# Shaping a nanobody against Imm1

The starting nanobody lay across the β-strands of its target, the immunity protein Imm1 from Actinoplanes. Its CDR2 loop covered a largely nonpolar patch, while CDR3 reached into a neighboring hydrophobic cluster and CDR1 added smaller contacts. All structures and outcomes here were computed, not measured.

Target: MRGDSHYSRDHQLGAAMGAWAASRDSPIQTELDGPLDGDELQHIWMLTISGDHLEAVVTLFRGARAEVTVVWFSAKEDGVYTGRGTGLTPGRLTEMLEGIAVMERGGAAPAWLRPVAES

Starting nanobody: QVQLVETGGGLVQPGGSLRLSCTASGFTFSTSVMNWVRQAPGKGLEWLSGIFGPRSRTSYADSVKGRFTISRDNAKNTLYLQMNSLQPDDTAVYFCARTFTFFPRPENLEAGYWGQGTQVTVSS

Folding the sequences together gives this model.
């Protein structure tokens, strides 16, 4: 029988990301994959976000970490933005995901996302 | 099960061209992050190019920019790498990979699904 140890922080983060994804409306579309199992992939969740003005990937790695890439098609500038989260809580993760949704709606990129020069 | 199968490698003279193909199954191909990565003899993995999202946004490593073109055909679940102006330094095993970030860093390249690779040899 499973106990509380199976509701680790990483599982809570995956569940929070799934709940956020499920509550999206047009034009945002999402696809959630995970948890991905394996020695190197244990508890990885991958969320793909597509909108009219961006495409993004949010990946949760074991240890309450996330890596984020956003390809943004803003009216002034196309660009690639990256960011990371460490020591994440479900609340912080949800806030980060909302920051991406704000970008889709024409708001500013959140401070934790930084532009990357294309090589 | 995720499966990636590379084809199209071979022997080519310097200055020549090859097109690699990677047939994918077991996941939603059209919205995935797909990459080409190579491993030259005696060297580590080198990320070459990636393609991402329904609008097929692309990025390239400096070493191949202008010579290689990544593309995909979502109806055929197939990823392509057109390689032009090949030189002996391009000799490597070329892998198709589904990864978890658009710009994989060397330390994150193992975190993904990989094909078995196809050999490309550039020699006069």
């Amino acid at each position: 029988m499973r106990g509380d140890s199976h509701y680790s922080r990483d599982h809570q983060l995956g569940a929070a990301m799934g709940a956020w994804a499920a509550s999206r409306d047009s034009p945002i579309q999402t696809e959630l994959d995970g948890p991905l199992d394996g020695d190197e992939l244990q508890h990885i969740w991958m969320l793909t976000i597509s909108g009219d003005h961006l495409e993004a990937v949010v990946t949760l790695f074991r240890g309450a970490r996330a890596e984020v890439t956003v390809v943004w098609f803003s009216a002034k500038e196309d660009g690639v933005y990256t960011g990371r989260g460490t020591g994440l809580t479900p609340g912080r993760l949800t806030e980060m995901l909302e920051g991406i949704a704000v970008m889709e709606r024409g708001g500013a990129a959140p401070a934790w996302l930084r532009p990357v020069a294309e090589s | 099960q995720v499966q990636l199968v590379e084809t199209g490698g071979g022997l080519v003279q310097p200055g020549g061209s090859l097109r690699l193909s990677c047939t994918a199954s077991g996941f939603t191909f059209s919205t995935s992050v797909m990459n080409w990565v190579r491993q030259a003899p005696g060297k580590g993995l080198e990320w070459l190019s990636g393609i991402f999202g329904p609008r097929s946004r692309t990025s390239y490593a400096d070493s191949v920019k202008g010579r290689f073109t990544i593309s995909r055909d979502n109806a055929k679940n197939t990823l392509y790498l057109q390689m032009n102006s090949l030189q002996p330094d391009d000799t490597a095993v070329y892998f198709c990979a589904r990864t978890f970030t658009f710009f994989p860093r060397p330390e994150n390249l193992e975190a993904g699904y990989w094909g078995q690779g196809t050999q490309v040899t550039v020699s006069s």

Numbering runs sequentially along each chain, without an antibody scheme. Residues belong to the binder unless assigned to the target.

## 1. F52->N + R55->H + R98->M + T99->I

In CDR2, F52 covered target E55, A56, V57 and V71, and R55 met target E55 and F73. In CDR3, R98 formed a salt bridge with target D33, and T99 grazed target M46.

The variant ranked worse than the start and could not be placed reliably. Losing nonpolar surface and a charge pair may both have mattered.

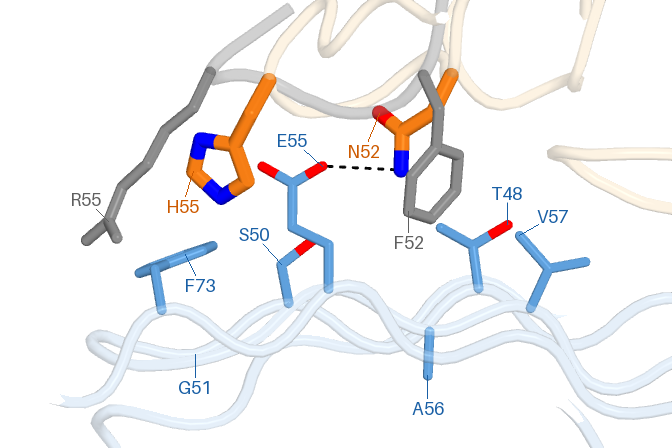
R55->H and F52->N near target E55, V57 and F73, with old side chains gray, new ones orange and target residues blue. The close-ups each come from a single predicted structure, whose polar contacts are dashed; some don't hold up in repeat predictions, and the text doesn't count them.

## 2. T28->N + F52->N + R57->Y + F102->H

T28 in CDR1 brushed target E31. F52, R57 and CDR3's F102 surrounded target V71, with R57 also reaching target F73 and F102 target T69.

Predicted binding was far weaker, with no dependable pose. Replacing two phenylalanines with polar residues probably removed important packing.

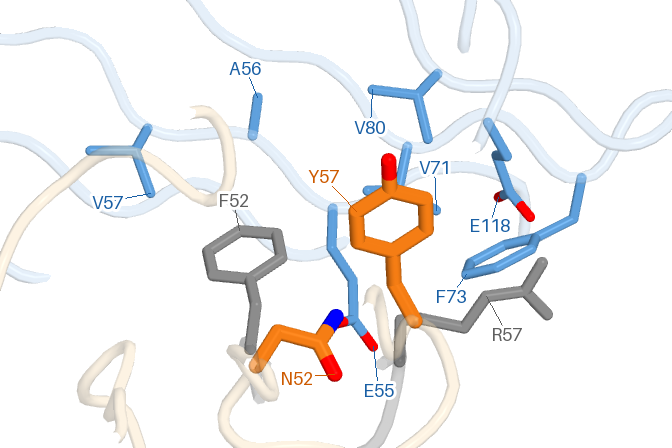
R57->Y and F52->N, overlaid on the parent's pose, near target V57, V71 and F73.

## 3. F100->N

F100 in CDR3 nestled among target L36, L41, I44, M46, T59 and F61, with a backbone hydrogen bond to that threonine.

This single mutation came out far behind in the prediction. Its pose was uncertain, but small, polar asparagine presumably could not fill the hydrophobic cluster.

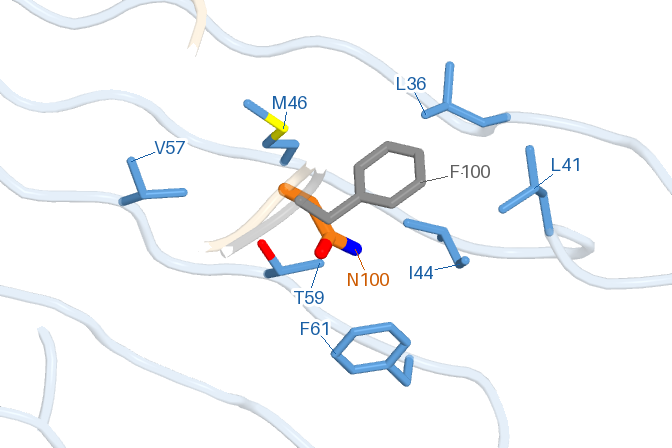
F100->N, overlaid on the parent's pose, among target L36, I44, M46 and F61.

## 4. F52->M + P54->K

F52 lay over target E55, A56, V57 and V71, while nearby P54 rested on target S50.

Predicted affinity increased, making this the parent sequence. Flexible, nonpolar M52 kept the ring's partners. K54 hydrogen-bonded to target Q29 and made a backbone hydrogen bond with target E55, while R57 gained a salt bridge to target E118. Adding polar bonds while retaining packing may explain the gain, though neither mutation was isolated.

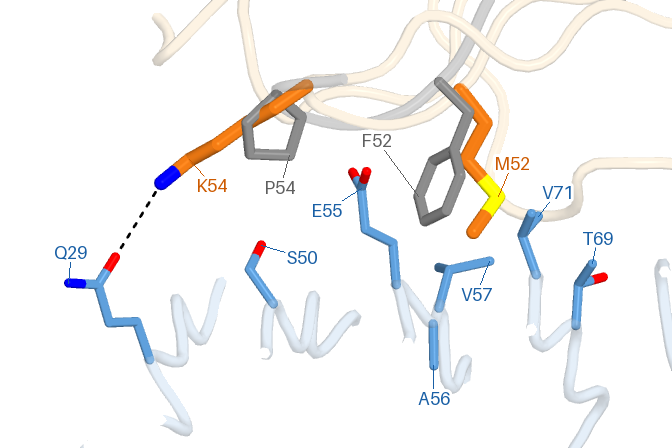
F52->M and P54->K near target Q29, E55 and V57.

## 5. K54->L + R55->L

Both CDR2 residues had backbone hydrogen bonds with target E55. K54 also bonded to target Q29, and R55 to the backbone of target D52.

The pair ranked far worse and gave no trustworthy pose. Leucines probably suited this acidic edge poorly, having neither positive charge nor side-chain hydrogen bond donors.

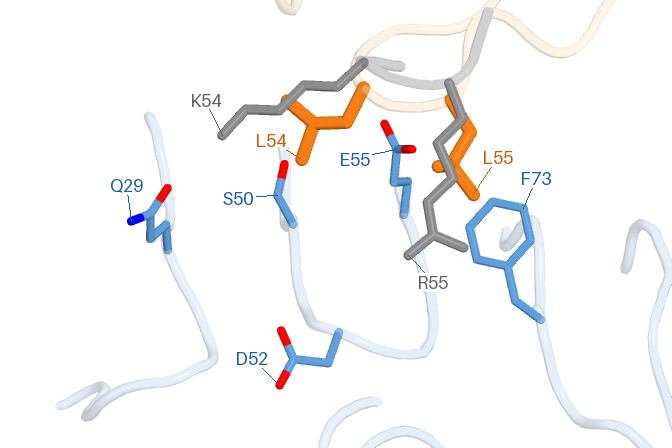
K54->L and R55->L, overlaid on the parent's pose, near target Q29, D52 and E55.

## 6. V33->P + R57->Y + F103->L + A111->I

V33 in CDR1 touched target V57, and R57 met target V71, V80 and E118. In CDR3, F103 covered target V80, T82 and V116, while A111 skimmed target L41 and I44.

The combination was predicted to be beneficial and became the parent sequence. P33 added target M46, Y57 lay against target V71 and V80, and I111 reached target F61. Broader hydrophobic contact apparently outweighed the lost salt bridge and the looser fit of L103.

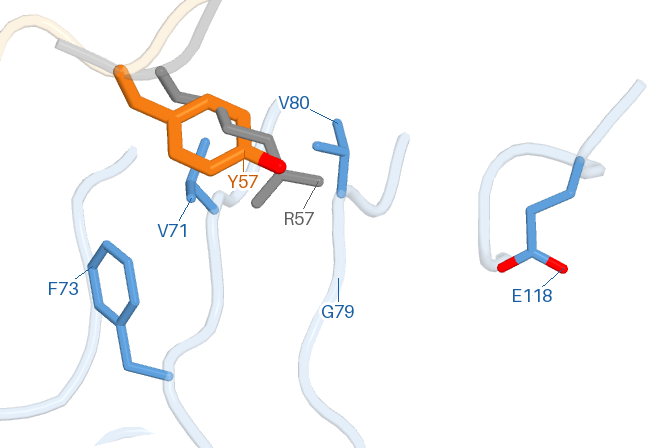
R57->Y near target V71, V80 and E118.

## 7. T31->N + Y57->M + R98->S + F102->G

T31 in CDR1 leaned on target E31, and R98 paired with target D33. Y57 covered target V71 and V80, and F102 target T69 and V71.

Predicted affinity decreased sharply. N31 hydrogen-bonded to target E31 and M57 touched target V71 and F73, but S98 had no lasting partner and G102 made only a backbone bond with target T69. Losing the salt bridge and two rings was the likely cost.

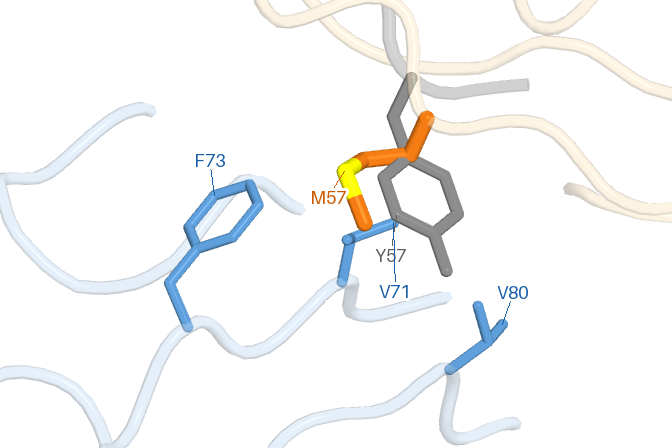
Y57->M near target V71, F73 and V80.

## 8. T31->D + K54->T + Y57->H + I111->F

T31 contacted target E31, K54 bonded to target Q29 and E55, Y57 covered target V71 and V80, and I111 met target F61.

This variant came out behind in the prediction. T54 bonded to target E55 and H57 kept both valines, but D31 put negative charge beside target E31, and F111 lacked stable contact. Repulsion and lost packing plausibly contributed.

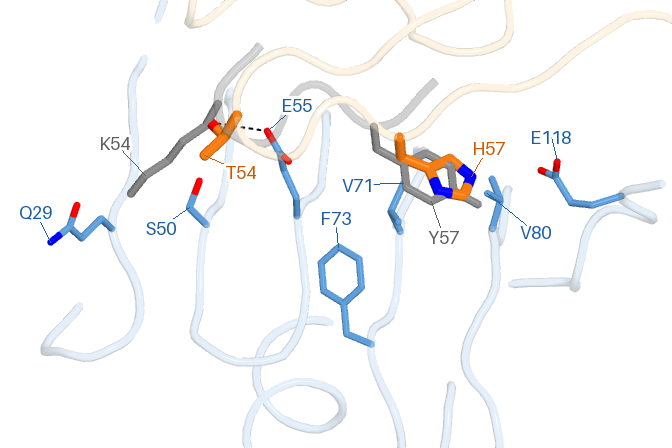
Y57->H and K54->T near target Q29, E55, V71 and V80.

## 9. P104->G

P104 in CDR3 had no persistent contact with the target.

The mutation was predicted to be deleterious. Glycine had none either, so direct contacts did not explain the result. Proline may have helped by restraining the loop.

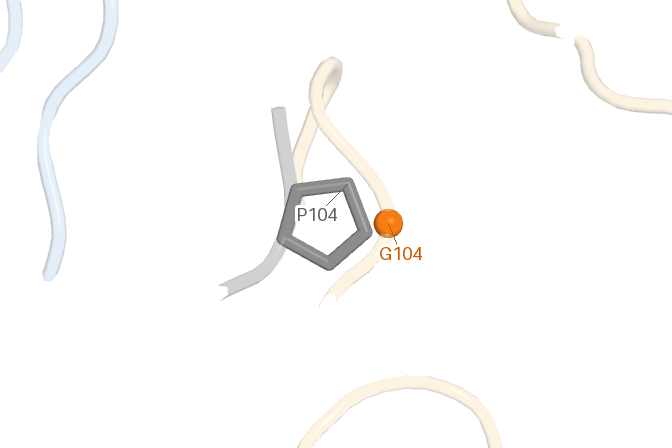
P104->G, with no target residue close enough to draw.

## 10. P33->V + M52->F + K54->P + E110->G

Three mutations restored starting residues. P33 had touched target M46 and V57, M52 the patch around that valine, and K54 target Q29 and E55. E110 in CDR3 had no regular partner.

Predicted binding was weaker. F52 kept methionine's contacts, but V33 only grazed target V57 and P54 lost lysine's hydrogen bonds. Those losses were plausible causes, although G110 could have contributed.

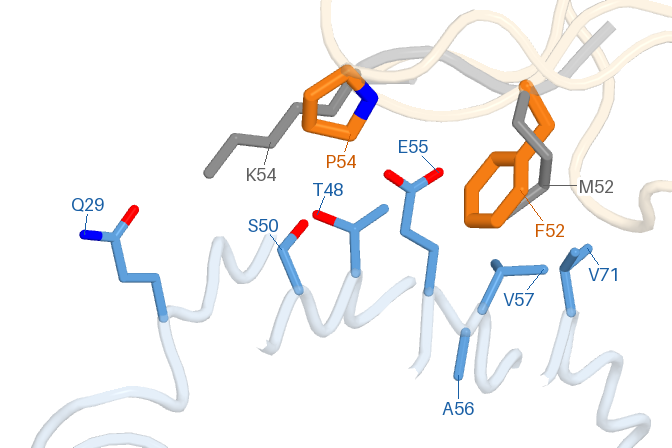
M52->F and K54->P near target Q29, E55 and V57.

## 11. I111->L

I111, late in CDR3, rested against target F61.

The swap was predicted to be neutral, and the parent sequence kept isoleucine. Leucine scarcely reached target F61, while F100 gained that contact and lost packing against target M46 and T59. The exact branching here seemed to matter little.

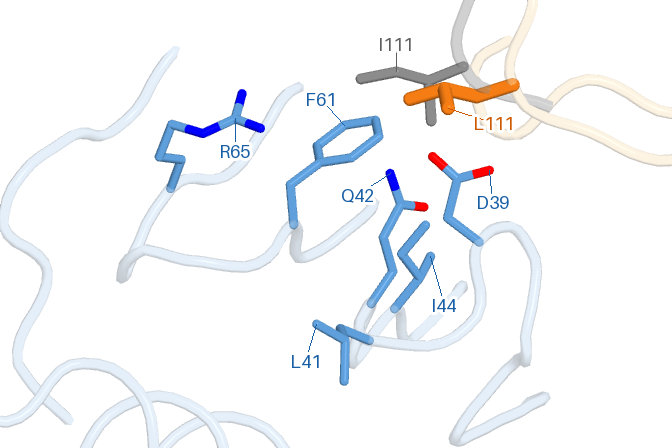
I111->L near target L41, I44 and F61.

## 12. F102->P

F102 lay across target strand residues T69 and V71.

Proline ranked better and was carried forward. It sat against target E67 and T69. CDR2 also rearranged its contacts: S56 gained a hydrogen bond to target E55 and packing against target V71, while R55 lost its hydrogen bonds. A more constrained CDR3 backbone may have seated both loops better.

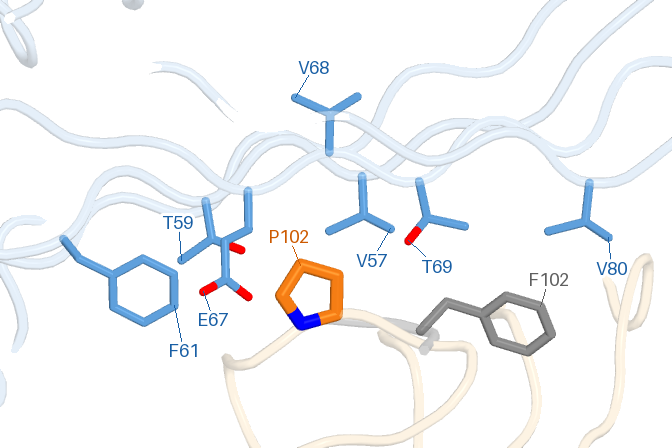
F102->P near target E67, V68 and T69.

## 13. Y57->S

Y57 in CDR2 spanned target V71 and V80.

Predicted binding became much weaker. Serine kept only target V71, and S56 lost its hold on target E55. New hydrogen bonds from K54 and R55 did not compensate, suggesting that the ring both covered the valines and positioned the loop.

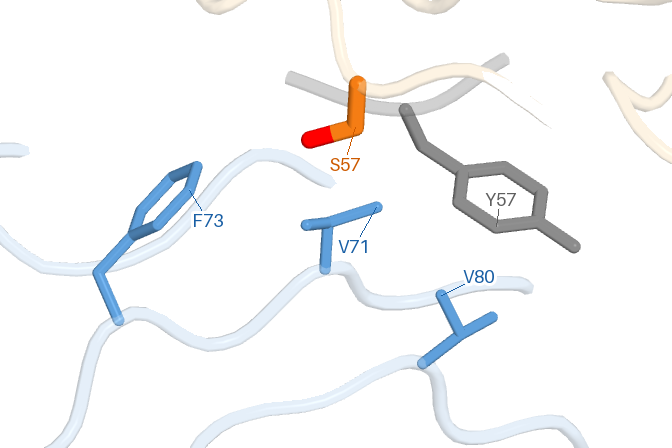
Y57->S near target V71, F73 and V80.

## 14. P102->D + P104->Q

P102 pressed against target E67 and T69, while P104 lightly touched target T82 and V116.

The variant ranked far worse. D102 met target T82 instead, and Q104 only brushed target V80 and V116. Removing both prolines probably loosened CDR3, and aspartate may have been unwelcome near target E67.

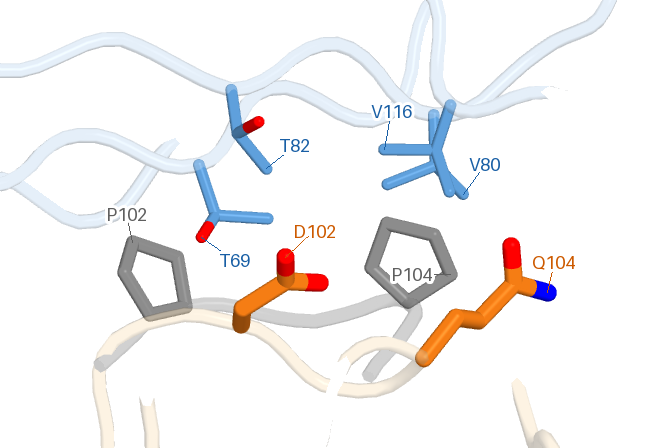
P102->D and P104->Q near target T69, V80, T82 and V116, with the parent overlaid on the new pose.

## 15. G53->D + R55->L + S56->D + Y57->N

G53 and S56 hydrogen-bonded to target E55, which R55 grazed. S56 also touched target V71 and F73, and Y57 target V71 and V80.

Predicted affinity decreased greatly, leaving no reliable pose. The two aspartates probably repelled target E55, compounding the loss of tyrosine.

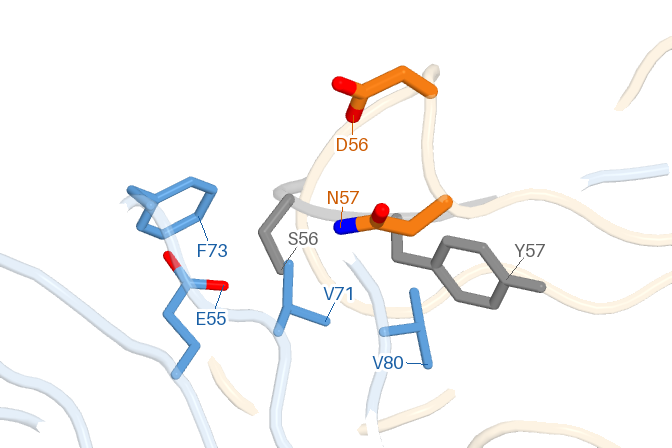
Y57->N and S56->D near target E55, V71, F73 and V80.

## The resulting design

Variant 12 was the best overall, carrying V33->P + F52->M + P54->K + R57->Y + F102->P + F103->L + A111->I. It ranked far better than the start, with moderate confidence in its predicted interface.

Final nanobody: QVQLVETGGGLVQPGGSLRLSCTASGFTFSTSPMNWVRQAPGKGLEWLSGIMGKRSYTSYADSVKGRFTISRDNAKNTLYLQMNSLQPDDTAVYFCARTFTPLPRPENLEIGYWGQGTQVTVSS

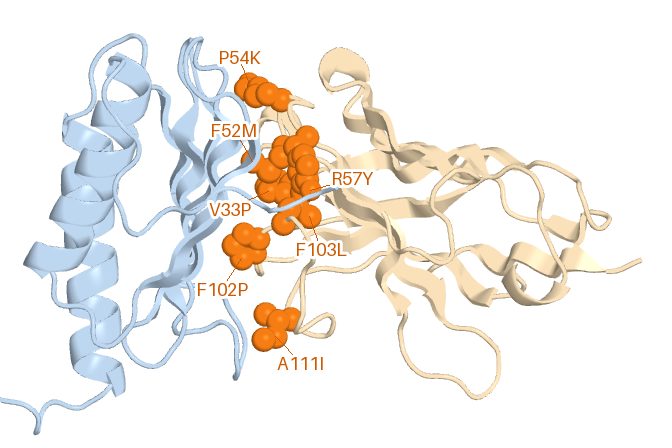
The final complex, with the target pale blue, the binder pale orange and mutated side chains as orange spheres.

The predictions favor two aromatic anchors, each supported by a single mutation: F100 against target L36, I44 and M46, and Y57 across target V71 and V80. In CDR3 they also prefer proline over phenylalanine at 102 and over glycine at 104.

Combined mutations give less direct support to nonpolar P33 and M52 over target V57, hydrogen bonds from G53, K54 and S56 to target E55, and positive R98 opposite target D33. The predictions suggest avoiding small polar replacements for the anchors, extra flexibility in CDR3, paired leucines at 54 and 55, and acidic side chains facing the target's glutamates.